# Mutational analysis of a nanobody designed against a DUF4314 protein

The target was a DUF4314 domain-containing protein from Spirochaetota.

Target sequence: MDYECDSTLAELKKRFPAGALVELVKMEDGDSPPMGAKGEVLHVDALGTVHVLWETGSTLGIIPSVDEIRLVSEAQGGGNG

Starting nanobody, numbered sequentially: QVQLQESGGGLVQSGGSLRLSCAASRNDVRIYRMGWYRQAPGNQRELVASIYLDGFTNYVDSVKGRFTISRDIAENTVYLQMNSLNPEDTAVYYCKGSVVENKKRRSYWGKGTQVTVSS

Predicted complex (target, then binder):
Amino acid sequence: MDYECDSTLAELKKRFPAGALVELVKMEDGDSPPMGAKGEVLHVDALGTVHVLWETGSTLGIIPSVDEIRLVSEAQGGGNG
Amino acid sequence: QVQLQESGGGLVQSGGSLRLSCAASRNDVRIYRMGWYRQAPGNQRELVASIYLDGFTNYVDSVKGRFTISRDIAENTVYLQMNSLNPEDTAVYYCKGSVVENKKRRSYWGKGTQVTVSS
């Protein structure tokens, strides 16, 4: 619980703003959407979880230290991952 | 290692209420997501409700408006208030706690508590 956690959170919020379109690259969880699933970022919470509404209807969140998503910019023109 | 202990299950008449509790054996581990799953005979285990540390919740459609998940962060305990129960809710209810260990997702499960709703 140091300043590095807050700085990392700010970077996550900048990378994954609400409304960003993402693609699931890696998640090892029995509840996971299929790899390649598309979703829309709902928000990044204070603990760094990236909450996503997946096309499957799931809202299972991304833990950036272990999961992987990439940006799929179509309407925003943000960086591609 | 985290151990989860469910309580509050039982037999209840249709239309009744039950409150399930699930306590983690430790309060010094960050459990980023806790949830309730259920499994009825002949069915696969299904998510019922989940809650993240920030309070973000999710519910399966069949329980929306009837069930409420909540948690006590300090005690690492999650609750499921179940109202307007019907026989279709009869199942073994399992508590799940999710953590990150060694840069991997790890889930811990309770042993389950039986909920039986009679007509």

All structures and binding effects described here were computed, not measured.

## Leu53Ile

Leu53, in the binder's CDR2, rested against target Leu47. The complex bearing Leu53Ile was predicted to be about as tight as that of the starting design, which remained the running best. Isoleucine kept the Leu47 contact, suggesting that the branching of this hydrophobic side chain mattered little.

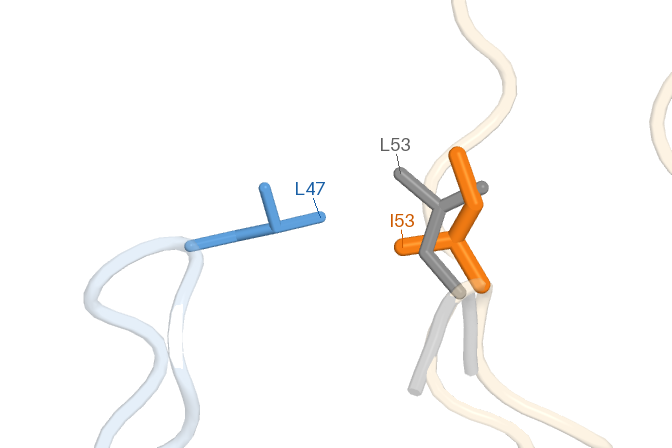
Leu53Ile beside target Leu47, with the old side chain in gray, the new one in orange and the target in blue. In every panel, a dashed line is a polar contact in that particular model; only those that persist from model to model count as bonds in the text.

## Tyr52Asn/Asp54Glu

In CDR2, Tyr52 lay against target Thr49 and His51 and hydrogen-bonded to the Gly61 backbone, while Asp54 hydrogen-bonded to target His43 and touched the like-charged Asp45. Bearing Tyr52Asn/Asp54Glu, the binder was predicted to bind far less strongly. It could not be placed reliably on the target. Losing the aromatic ring was a plausible cause, but the two mutations were not separated.

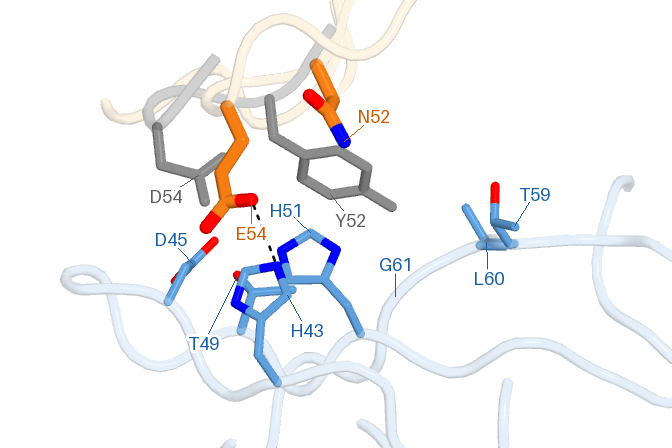
Tyr52Asn/Asp54Glu with target His43, Asp45, Thr49, His51 and Gly61.

## Asp54His

This mutation replaced only Asp54, the binder's acid beside target His43 and Asp45. According to the prediction, the variant bound worse than the running best. Its pose was uncertain, so no new contacts could be assigned. Removing the negative charge near Asp45 was apparently not enough to help.

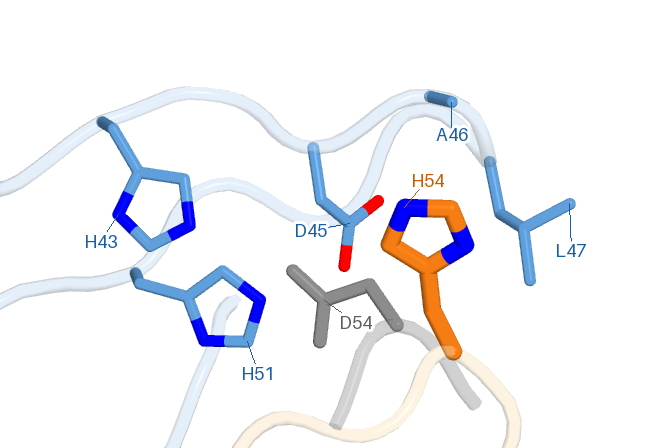
Asp54His with target His43, Asp45, Leu47 and His51.

## Tyr32Phe

Tyr32 in CDR1 contacted target Ile63. Tyr32Phe was expected to raise affinity, and the variant became the running best. Phenylalanine retained the contact, and a ring without the polar hydroxyl probably suited the aliphatic isoleucine better.

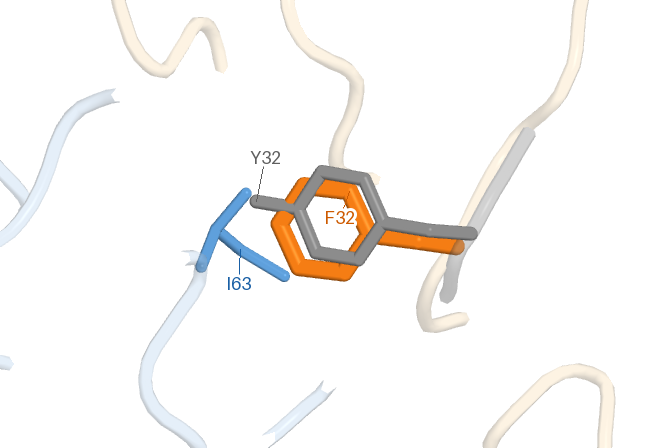
Tyr32Phe beside target Ile63.

## Arg30Phe

Arg30 in CDR1 only grazed target Leu47. By the model's reckoning, the Arg30Phe variant was a weaker binder than the running best. Phenylalanine made equally little contact, so the mutation may have given up a useful positive charge near an acidic target without adding hydrophobic packing.

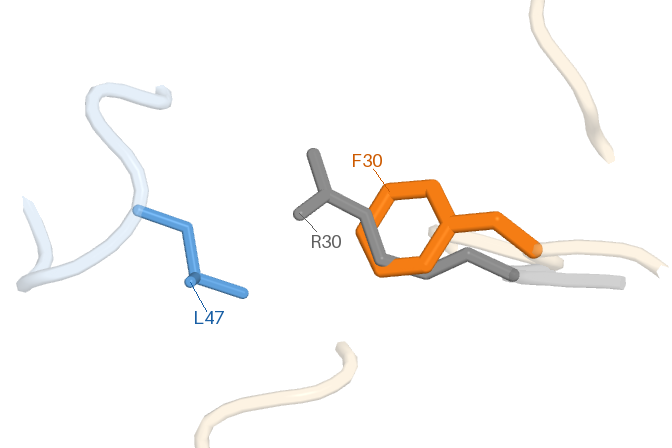
Arg30Phe beside target Leu47.

## Leu53Asp

Leu53Asp put a short acid in place of the binder leucine that touched target Leu47. The modelled complex was likely tighter than with the running best, and the mutation was carried forward with Tyr32Phe. Asp53 still touched Leu47, and binder Arg105 gained packing against target Asp29. The new carboxylate also sat near target Asp45, normally an unfavorable pairing, so the local contacts did not explain the gain.

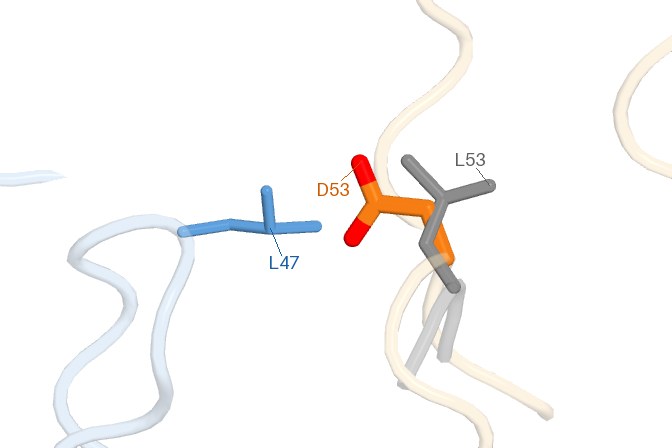
Leu53Asp beside target Leu47.

## Arg105Phe

Arg105 in CDR3 formed salt bridges with target Asp29 and Asp67, lay against Met27 and hydrogen-bonded to the Gly61 backbone. With Arg105Phe, predicted binding was much weaker. No dependable pose emerged, probably because phenylalanine could supply neither the charge nor the hydrogen-bond donors suited to this acidic site.

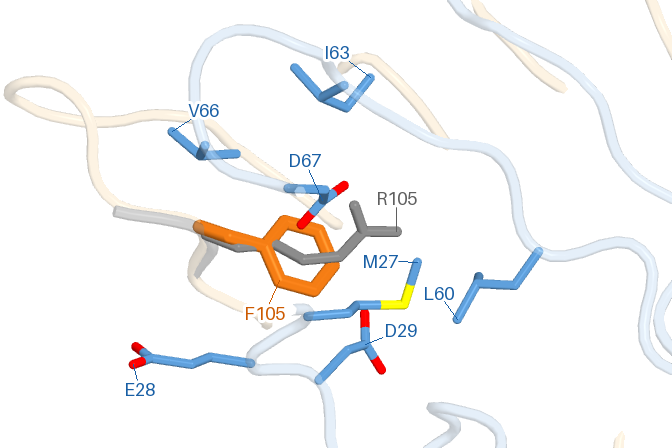
Arg105Phe laid onto the earlier design's pose, with target Met27, Glu28, Asp29 and Asp67.

## Tyr52Leu

Here binder Tyr52, the partner of target Thr49, His51 and Gly61, was mutated alone. The prediction had the Tyr52Leu variant binding far worse than the running best. Its placement on the target was uncertain. Leucine is hydrophobic but lacks the flat ring and the hydroxyl, which suggested that one or both were needed.

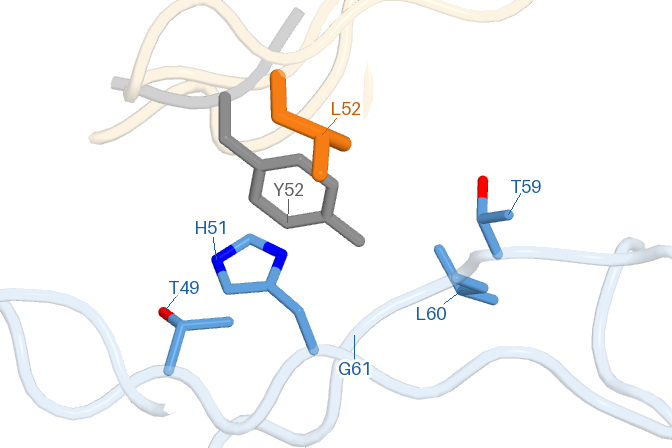
Tyr52Leu with target Thr49, His51 and Gly61.

## Val100Pro

Val100 in CDR3 sat against target Val66. Val100Pro was expected to lower affinity sharply. Proline only brushed target Ile63 and Val66, and binder Arg105 lost its packing against target Asp29. Besides weakening a hydrophobic contact, proline may have restricted the backbone of the loop carrying Arg105.

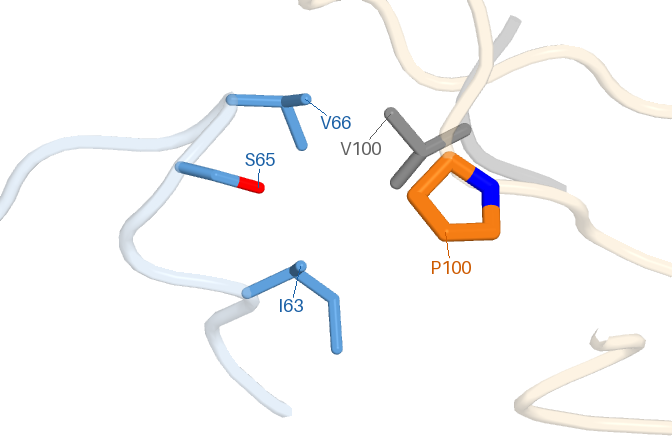
Val100Pro with target Ile63, Ser65 and Val66.

## Arg30Tyr/Asp53Glu

Binder Arg30 lightly touched target Leu47 and Thr49, and binder Asp53 lay against Leu47 near target Asp45. The model rated Arg30Tyr/Asp53Glu a much weaker binder than the running best. Both new side chains contacted Leu47, and the like-charge pairing at position 53 disappeared, so the contacts did not account for the loss. Neither mutation could be blamed individually.

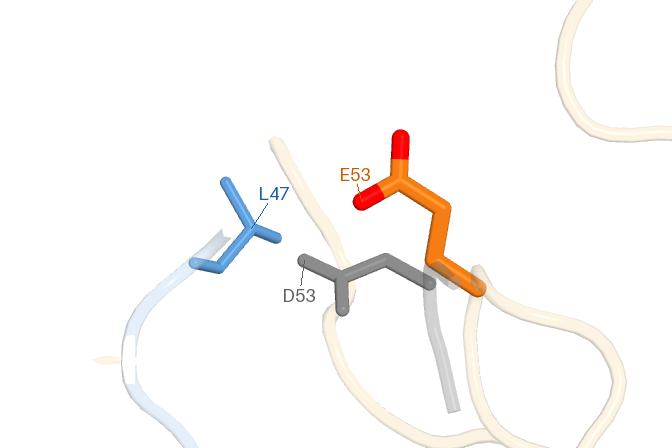
The Asp53Glu mutation beside target Leu47.

## Arg33Ser

In the running best, Arg33 of CDR1 formed a salt bridge with target Asp31 and leaned on Leu60. The computed complex bearing Arg33Ser was likely looser. Serine made no persistent contact with the target, presumably being too short to reach either partner, and it had no charge to offer Asp31.

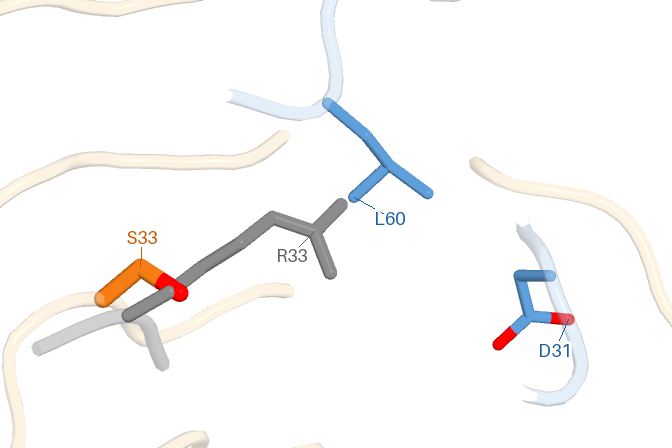
Arg33Ser with target Asp31 and Leu60.

## Arg30Phe/Tyr52Leu

This variant replaced both binder Arg30, at the edge of target Leu47 and Thr49, and binder Tyr52, which engaged target Thr49, His51 and Gly61. Bearing both mutations, the binder was predicted to bind far less strongly. It had no reliable pose. Each mutation had been unfavorable alone, and Tyr52Leu could have sufficed for a loss this large.

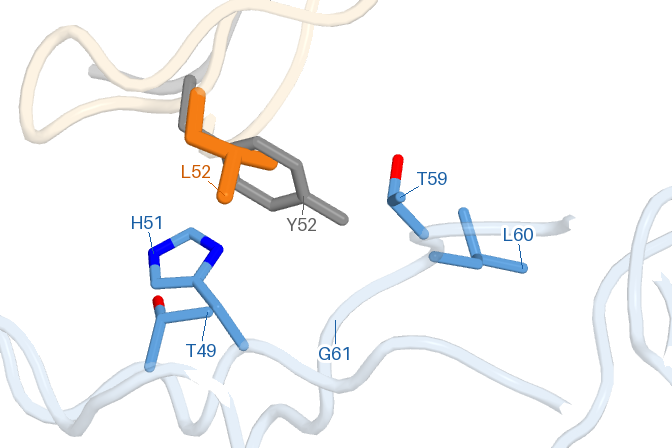
Tyr52Leu in the double variant, laid onto the earlier design's pose, with target Thr49, His51 and Gly61.

## Ser98Gly

Ser98 in CDR3 made only marginal contact with target Asp29. According to the prediction, the Ser98Gly variant bound worse than the running best. Glycine kept no stable contact with the target and may have made the loop more flexible.

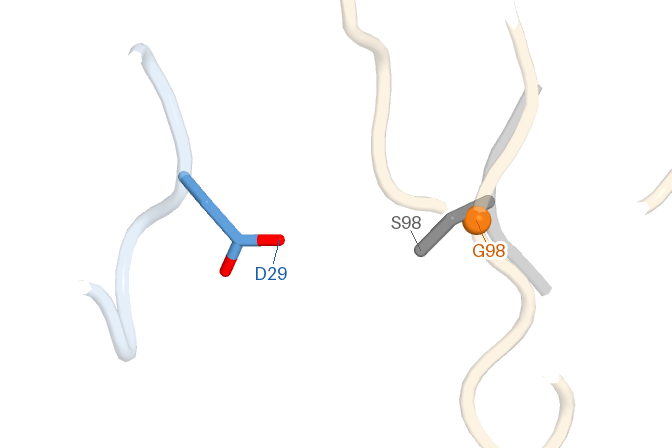
Ser98Gly beside target Asp29.

## Ser98Val

The same binder serine, next to target Asp29, was exchanged for a larger, branched residue. Ser98Val was expected to reduce affinity greatly. Valine skimmed target Asp29 and Ile63, and binder Val100 gained contact with Ile63, none of which explained the loss. Together with the glycine result, this suggested a preference for a small polar side chain.

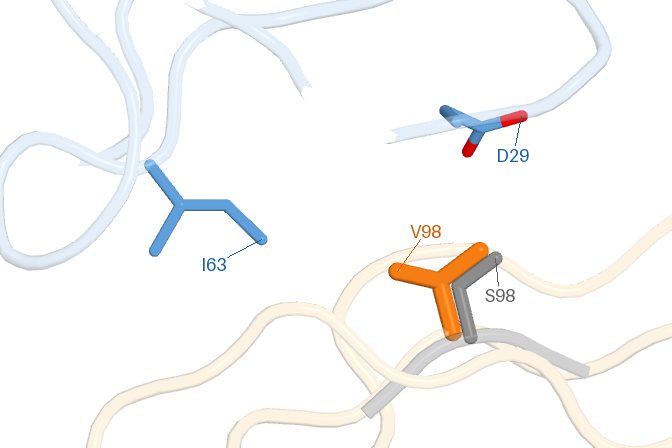
Ser98Val with target Asp29 and Ile63.

## Asp54Thr/Asn58Ser

In CDR2 of the running best, Asp54 pressed against the like-charged target Asp45, while Asn58 touched and hydrogen-bonded to target Thr59. By the model's reckoning, Asp54Thr/Asn58Ser was a stronger binder, and it became the running best. Thr54 hydrogen-bonded to Asp45 and packed against both it and target Leu47, while Ser58 kept the bond to Thr59. Binder Asp53 and Arg105 lost their packing against target Leu47 and Asp29, respectively. Exchanging a repulsion for a hydrogen bond was a plausible reason for the gain, although neither mutation was tested alone.

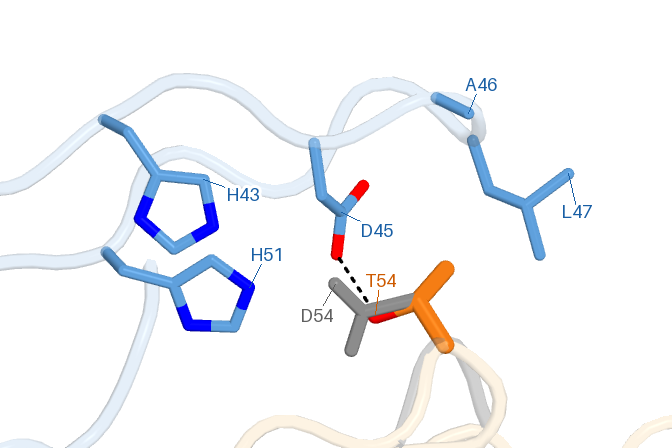
The Asp54Thr mutation with target His43, Asp45 and Leu47.

## Asp53Asn

Binder Asp53, still close to target Asp45, was replaced by its neutral amide. The complex bearing Asp53Asn was predicted to be looser than with the running best. Asparagine removed the like-charge pairing and lightly touched target Leu47, so the contacts again left the preference for aspartate unexplained.

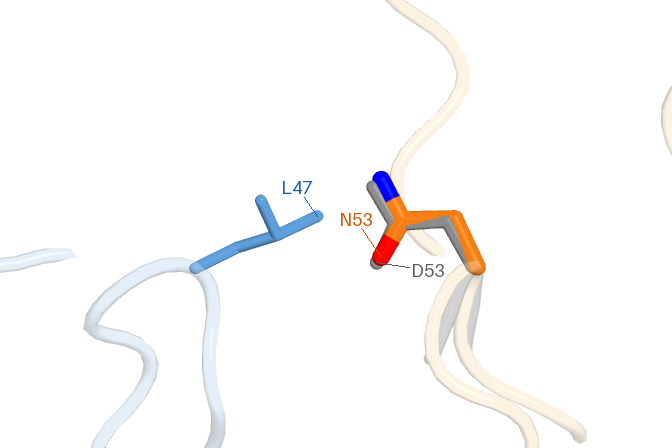
Asp53Asn beside target Leu47.

## Tyr32Phe/Leu53Asp/Asp54Thr/Asn58Ser

The best design overall carried these four mutations. It was predicted to bind far better than the starting nanobody, and its interface was modelled with confidence.

Final sequence: QVQLQESGGGLVQSGGSLRLSCAASRNDVRIFRMGWYRQAPGNQRELVASIYDTGFTSYVDSVKGRFTISRDIAENTVYLQMNSLNPEDTAVYYCKGSVVENKKRRSYWGKGTQVTVSS

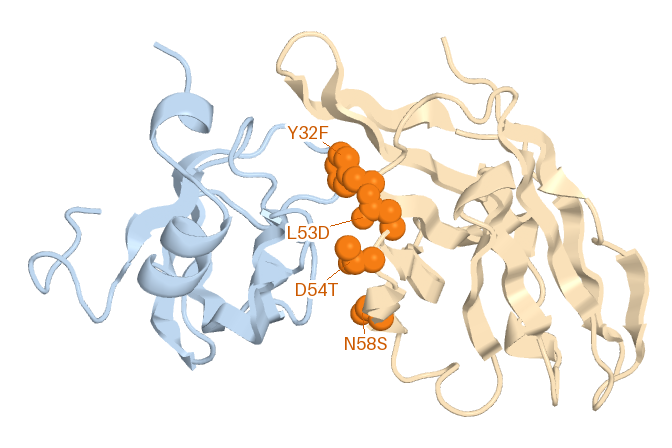
The whole final complex, with the target in pale blue, the binder in pale orange and the side chains that differ from the start as orange spheres.

## What the predictions favored at this target

The predictions favored positive charges and hydrogen-bond donors facing the target's acidic loops. In the final design, binder Arg105 bridged target Asp29 and Asp67, binder Lys96 bridged Asp29 and Asp31, and framework Tyr37 hydrogen-bonded to Asp31. Aromatic and aliphatic contacts completed the core: binder Tyr52 met target Thr49, His51 and the Gly61 backbone, binder Phe56 covered target Leu42, His43 and His51, and binder Phe32, Arg33 and Val100 met target Ile63, Leu60 and Val66, respectively. Tyr37, Phe56 and Lys96 were never mutated, so their roles rested on modelled contacts alone.

Elsewhere in the binder, the predictions favored small polar residues: serine at 98, and threonine at 54 and serine at 58 as a pair, bonding to target Asp45 and Thr59. Aspartate was preferred at 53 despite the acid nearby.

The changes to avoid were those that replaced Tyr52 or Arg105, put proline at 100 or put valine at 98. Smaller but clear predicted losses followed Arg30Phe, Arg33Ser, Asp53Asn, Asp54His and Ser98Gly. Neither adding a hydrophobic side chain nor removing a like-charge pairing was a dependable route to better predicted binding.